Side-chain changes in a minibinder for ribosomal protein bS20

The target was bS20, a protein of the bacterial small ribosomal subunit. Its binding site ran along helices rich in lysine and arginine and included a short connecting loop and the C-terminal tail.

Target sequence: MAHHKSAKKRIRSDAVKRDRNRSYLSSVRTAVKSFRNAAEGGEQGENVQKLFVAAQKALTKAASKGILHKNNASRKVARLSAVLNKAQKGEFKADVKKK

Starting minibinder, 91 residues: GPEDIELEIEIEEDGDTYTYTAEIVDWDGEPYEIFISINEGEELLATADGDEYTVTRLKSEDDSEPMLYVDAIAFKDGNIADWEIQIFRIQ

Structure prediction before any mutation:
């Protein structure tokens, strides 16, 4: 690996930016985990819908701030909606696969 | 901003170990940094092998709970390229 000044500076700058972006995503991850835990745990009704809306809003806001790509956030919202639909039908979670 | 990539998370059991894999769907051939966290534990830098980024751990480190919550976050140039979570039931 070349270790001249500009290469080392870029590596440190990327690490700082990475940590900042990860920290911003923390609240989004919490909102999504709260929804998925409720939905995949079999919870139904108004609370799981409220958690879905909160997760959707968190993802959309992260996209508007440029933290997540707009297409990425949209894909995740669609996947959360599919999780909600499966949970309301009583469908199950993924299992650990044996080799 | 960085690429919009898509991660898929898998877990494989082999003897006393779990291997956690974050695979980049339709990989563009570019390198990423991917961190995997299990049950909200420490984020672990995954080892790249093409489009697959893996961490292997002893089951005893992760199976104190009935569920495995696996997060994967991918960075490129310090920007988030994707983040995914999957939940697996331990049998």
């Amino acid at each position: 690996m070349a270790h001249h000044k500009s290469a080392k500076k870029r590596i440190r700058s990327d690490a700082v930016k990475r940590d900042r972006n990860r920290s911003y995503l923390s609240s989004v991850r919490t909102a999504v985990k709260s929804f998925r835990n409720a939905a995949e745990g079999g919870e139904q009704g108004e609370n799981v819908q409220k958690l879905f809306v909160a997760a959707q809003k968190a993802l959309t806001k992260a996209a508007s701030k440029g933290i997540l790509h707009k297409n990425n956030a949209s894909r995740k919202v669609a996947r959360l909606s599919a999780v909600l639909n499966k949970a309301q039908k009583g469908e199950f979670k993924a299992d650990v696969k044996k080799k | 901003g960085p690429e919009d990539i898509e991660l898929e998370i898998e877990i494989e059991e082999d003897g006393d170990t779990y291997t956690y894999t974050a695979e980049i769907v339709d990989w563009d051939g570019e390198p990423y940094e991917i961190f995997i966290s299990i049950n909200e534990g420490e984020e672990l830098l995954a080892t790249a092998d093409g489009d697959e980024y893996t961490v292997t751990r002893l089951k005893s480190e992760d199976d104190s709970e009935p569920m495995l919550y696996v997060d994967a976050i991918a960075f490129k140039d310090g920007n988030i390229a994707d983040w995914e979570i999957q939940i697996f039931r331990i049998q």

All structures here were modeled, so every effect on binding is a prediction and not a measurement. Each variant made one change to the parent sequence, meaning the best design up to that point, and was compared with it.

1. Y69L replaced a tyrosine in binder strand 6 that lay against target Asn37 and hydrogen-bonded to it. By the model, the variant was about as likely to bind as the start, which remained the parent sequence. Leucine, whose side chain cannot hydrogen-bond, rested on target Lys33 instead, perhaps an even trade.

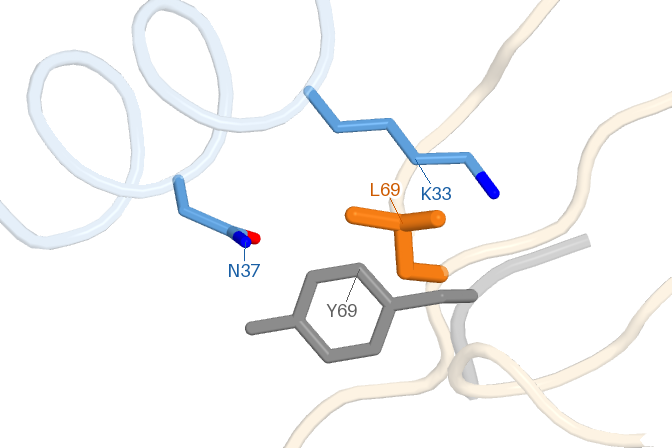
Y69L is shown with the old side chain in gray, the new one in orange, and target Lys33 and Asn37 in blue. In every panel, a dashed line is a polar contact in that particular model; the discussion ignores those that don't recur across predictions.

2. I87V shortened a residue in binder strand 7 that touched target Arg36 and Glu40. The predicted likelihood of binding hardly moved, and isoleucine stayed. Valine still reached Glu40 but not Arg36, a loss this parent sequence seemed to tolerate.

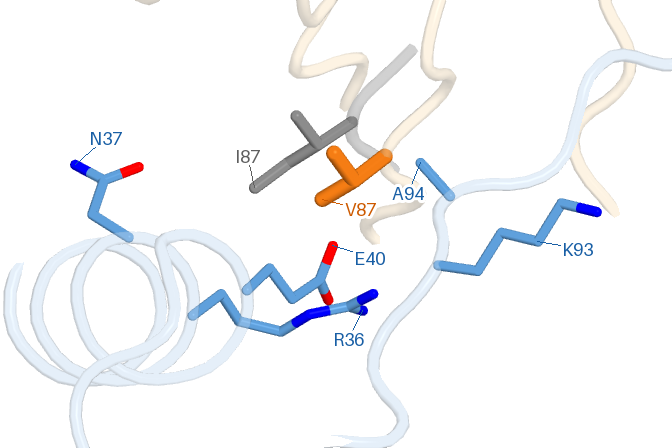
I87V is shown with target Arg36, Asn37, Glu40, Lys93 and Ala94.

3. F75Y added a hydroxyl to a ring in binder strand 6 that lay against target Arg18 and Arg22. The model found binding no more or less likely, so the change was set aside. Tyrosine kept only the Arg18 contact, while binder Ile11 gained a backbone hydrogen bond to target Lys97. Either aromatic ring appeared acceptable.

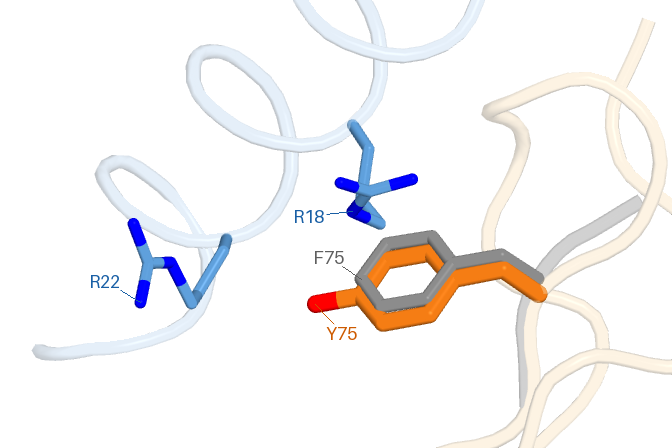
F75Y is shown beside target Arg18 and Arg22.

4. D4S removed a binder loop aspartate that touched target His69 and Asn72, hydrogen-bonded to Asn72 and formed a salt bridge with Arg75. Binding was about equally likely in the model, and aspartate was retained. Serine lost the salt bridge but preserved the His69 contact and the Asn72 hydrogen bond, which may have been enough.

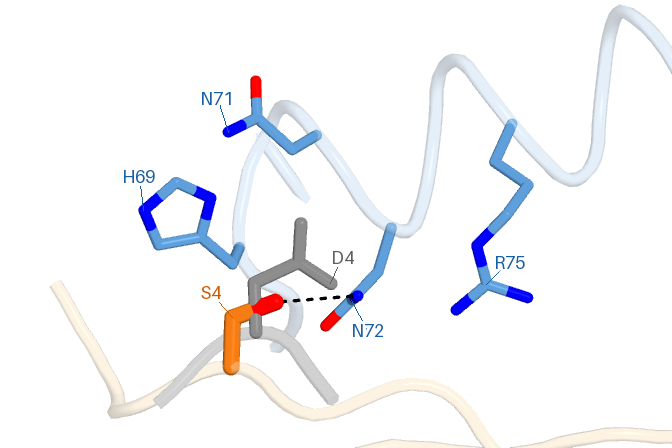
D4S is shown among target His69, Asn71, Asn72 and Arg75.

5. I80Y put an aromatic ring in binder strand 7, where isoleucine had rested on target Asn21 and Leu25. This variant was less likely to bind, by the model, and was dropped. Tyrosine kept Leu25 but left Asn21 for target Ile67 and Leu68, and binder Asp4 lost its hold on target Asn72. The bulkier side chain may have disturbed the neighboring fit.

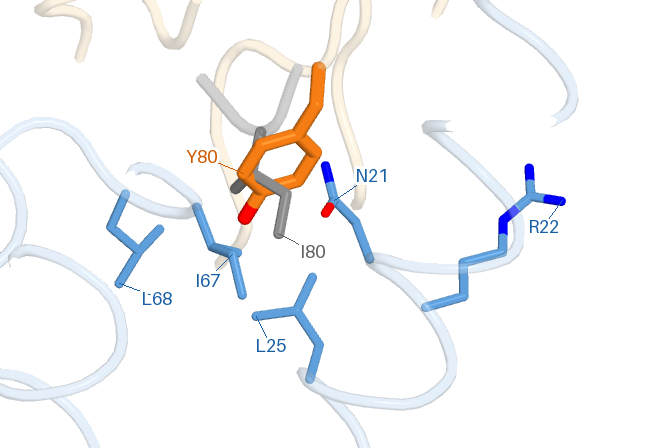
I80Y is shown with target Asn21, Arg22, Leu25, Ile67 and Leu68.

6. E6D shortened a binder loop glutamate that lay against target Arg75 and Arg79 and formed a salt bridge with Arg79. The model judged the variant more likely to bind, and it became the parent sequence. Aspartate paired with both arginines, although binder Glu84 lost its bridge to Arg79. The shorter side chain probably placed the same negative charge better between them.

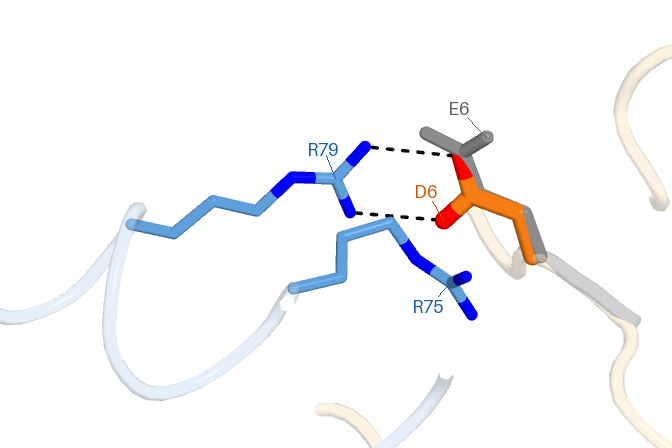
E6D is shown beside target Arg75 and Arg79.

7. D71E lengthened an aspartate in binder strand 6 that, in this parent sequence, formed a salt bridge with target Arg29. Binding became more likely by the model, and the change was carried forward with E6D. Glutamate kept that bridge and also lay along target Lys33, pairing with its charge. The extra methylene plausibly gave it the reach to serve both residues.

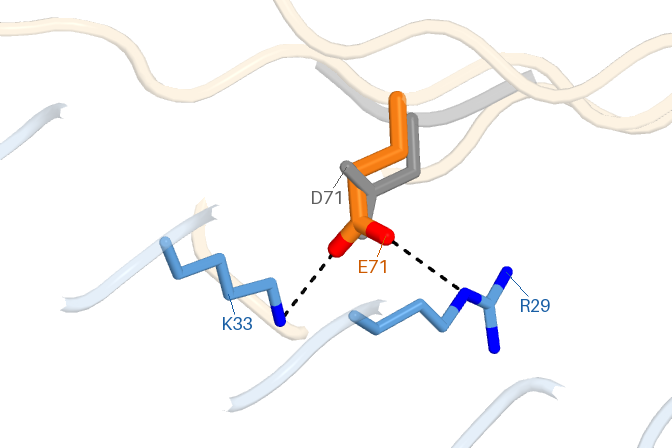
D71E is shown with target Arg29 and Lys33.

8. D77L replaced a binder loop aspartate that sat near another negative charge, target Asp14. The modeled chance of binding stayed much the same, and the change was not kept. Leucine removed the pairing of like charges, and its backbone hydrogen-bonded to target Lys17. The repulsion may have been mild on so basic a surface.

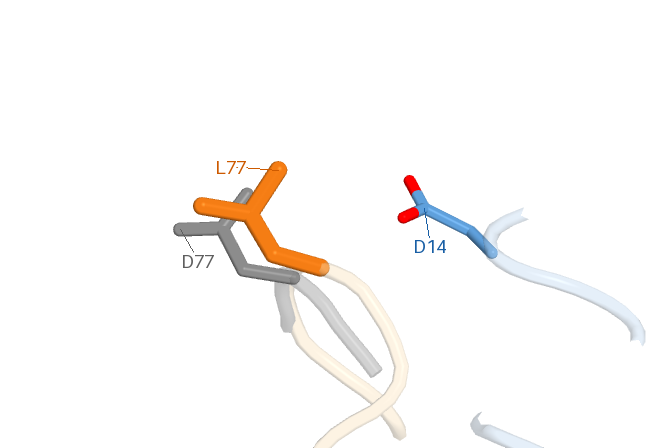
D77L is shown near target Asp14.

9. P2Q exchanged a proline near the binder's N-terminus that rested against target Leu68 and His69. By the model, the variant was neither more nor less likely to bind, so proline stayed. Glutamine only grazed target Gly66 and His69, suggesting that the proline's packing contributed little.

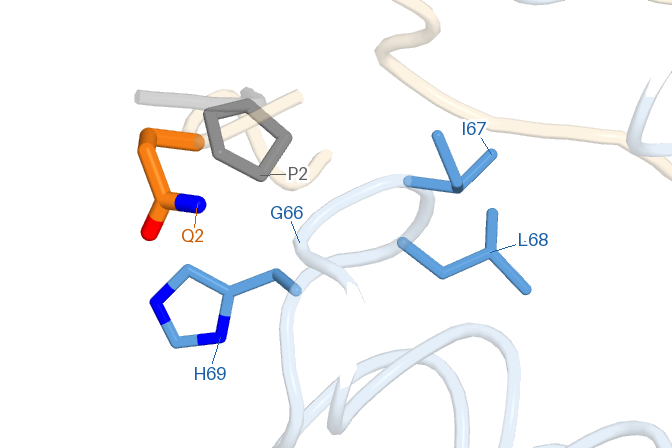
P2Q is shown with target Gly66, Ile67, Leu68 and His69.

10. I87V was tried again, now alongside E6D and D71E, with the binder's isoleucine still touching target Arg36 and Glu40. This time the model made binding less likely, and the variant was rejected. Valine again kept only Glu40, so these contacts did not explain why the outcomes differed. The cost of the change apparently depended on the surrounding sequence.

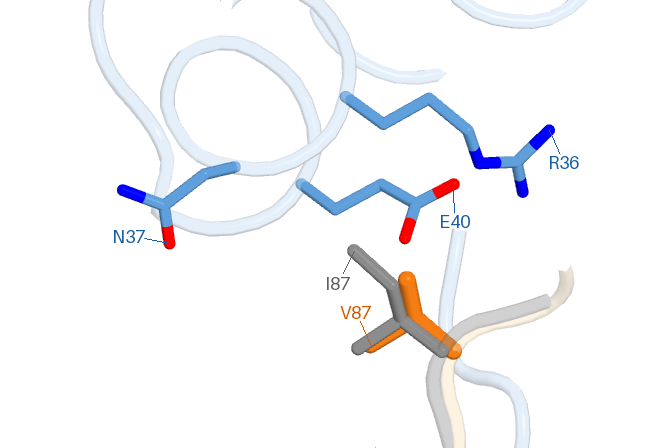
I87V is shown with target Arg36, Asn37 and Glu40.

11. E13Y altered a glutamate in binder strand 1 that touched target Lys98 and paired its backbone with those of Lys97 and Lys99. The computed likelihood of binding was essentially unchanged, and the parent sequence stood. Tyrosine made no lasting contact, and binder Glu10 and Ile11 also let go of the target's tail. That end of the tail may have added little.

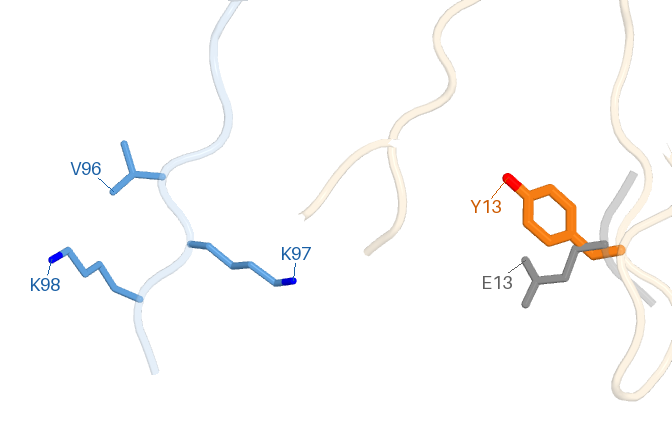
E13Y is shown with target Val96, Lys97 and Lys98.

12. I85Q placed a polar side chain in binder strand 7, where isoleucine had touched target Lys33. The model rated the variant about as likely to bind, and it was not carried forward. Glutamine lay against target Val32 and Arg36 instead, with a backbone hydrogen bond to Arg36, while binder Tyr69 lost target Asn37. Gains and losses may have canceled.

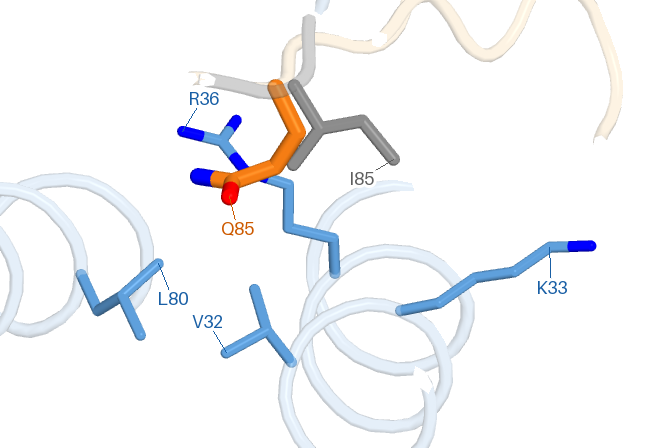
I85Q is shown among target Val32, Lys33, Arg36 and Leu80.

13. E43A trimmed a binder loop glutamate that leaned on target Arg22 and formed salt bridges with Arg22 and Arg29. Binding was less likely according to the model, so glutamate remained. Alanine had no consistent contact with the target, which probably left this basic patch short of a useful countercharge.

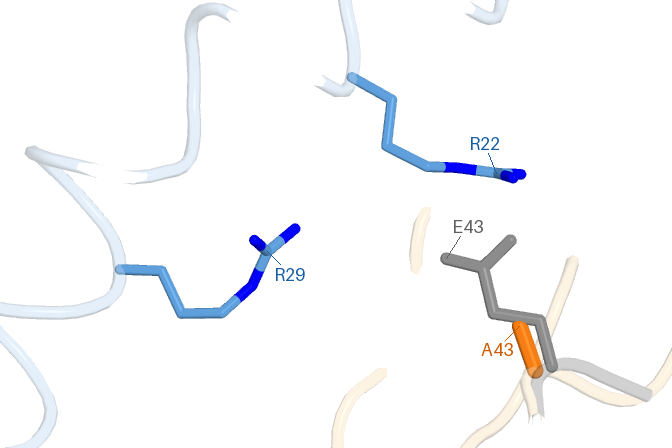
E43A is shown with target Arg22 and Arg29.

14. Q86S shortened a glutamine in binder strand 7 that hydrogen-bonded to target Arg36. The predicted chance of binding held level, and the parent sequence was kept. Serine scarcely reached Arg36, so the hydrogen bond seemed dispensable.

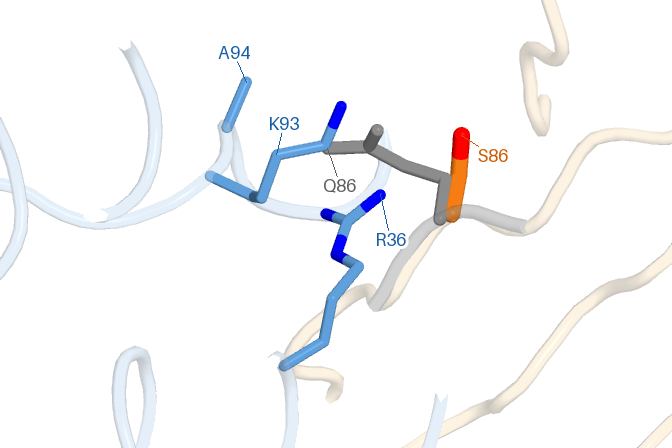
Q86S is shown with target Arg36, Lys93 and Ala94.

15. I11V trimmed an isoleucine in binder strand 1 that rested on target Val96 and shared a backbone hydrogen bond with Lys97. The variant was about equally likely to bind in the model and was set aside. Valine preserved both interactions, as might be expected of a similar branched side chain suited to strands.

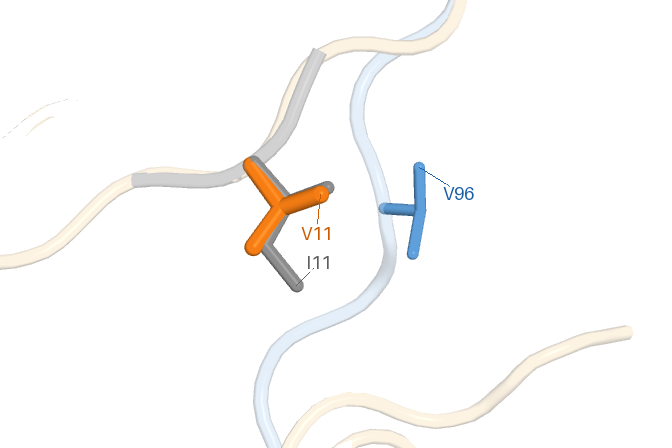
I11V is shown beside target Val96.

16. I85Y introduced an aromatic ring at the binder strand 7 position where isoleucine touched target Lys33. By the model, this variant was more likely to bind, and it became the parent sequence. Tyrosine lay against Lys33 and Arg36, made a backbone hydrogen bond to Arg36, and hydrogen-bonded to target Asn37 in place of binder Tyr69. Glutamine had also gained the Arg36 contacts without benefit, so the advantage may have come from holding Lys33 and Asn37 as well.

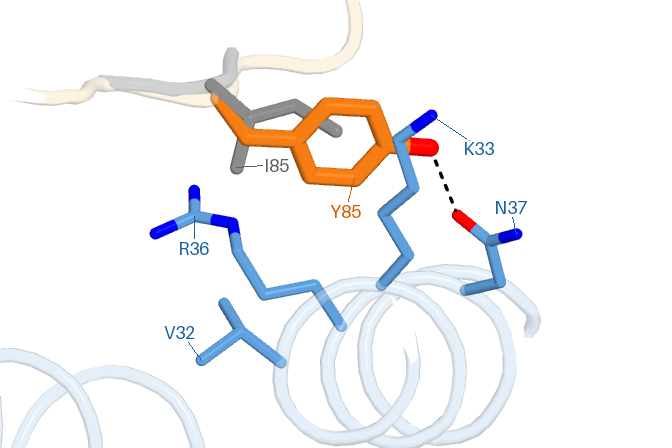
I85Y is shown among target Val32, Lys33, Arg36 and Asn37.

The best design combined E6D, D71E and I85Y. By the model, it was far more likely to bind than the start, and its interface was predicted with confidence.

Final sequence: GPEDIDLEIEIEEDGDTYTYTAEIVDWDGEPYEIFISINEGEELLATADGDEYTVTRLKSEDDSEPMLYVEAIAFKDGNIADWEYQIFRIQ

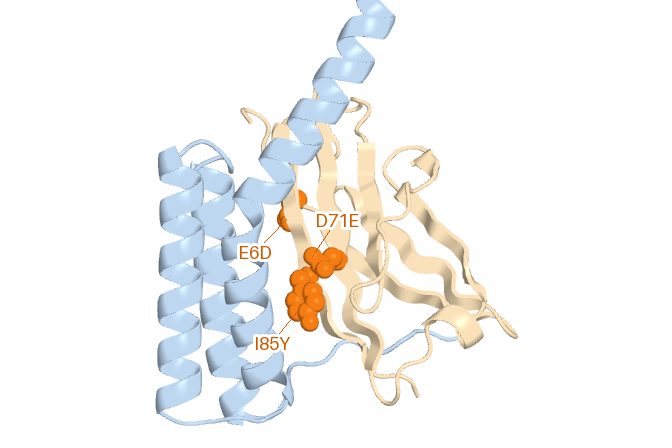
The final complex is shown with the target in pale blue, the binder in pale orange, and side chains that differ from the start as orange spheres.

The predictions favored a binder that met this basic target with well-placed acidic side chains. Length mattered along with charge: binder Asp6 suited target Arg75 and Arg79, whereas the longer Glu71 suited target Arg29 and Lys33. Binder Glu43 was worth keeping opposite target Arg22.

Binder strand 7 supplied much of the packing. There the model preferred isoleucine at position 80 against target Asn21 and Leu25, tyrosine at 85 across target Lys33, Arg36 and Asn37, and isoleucine at 87 against target Arg36 and Glu40. Binder Trp83 lay on target Leu25, Arg29 and Val32, but its importance went untested.

The predictions argued against tyrosine at binder position 80, alanine at 43 and, once Asp6 and Glu71 were present, valine at 87. The changes tried at positions 2, 4, 11, 13, 69, 75, 77 and 86 made little difference, so a contact seen in a modeled structure was not always one that predicted binding depended on.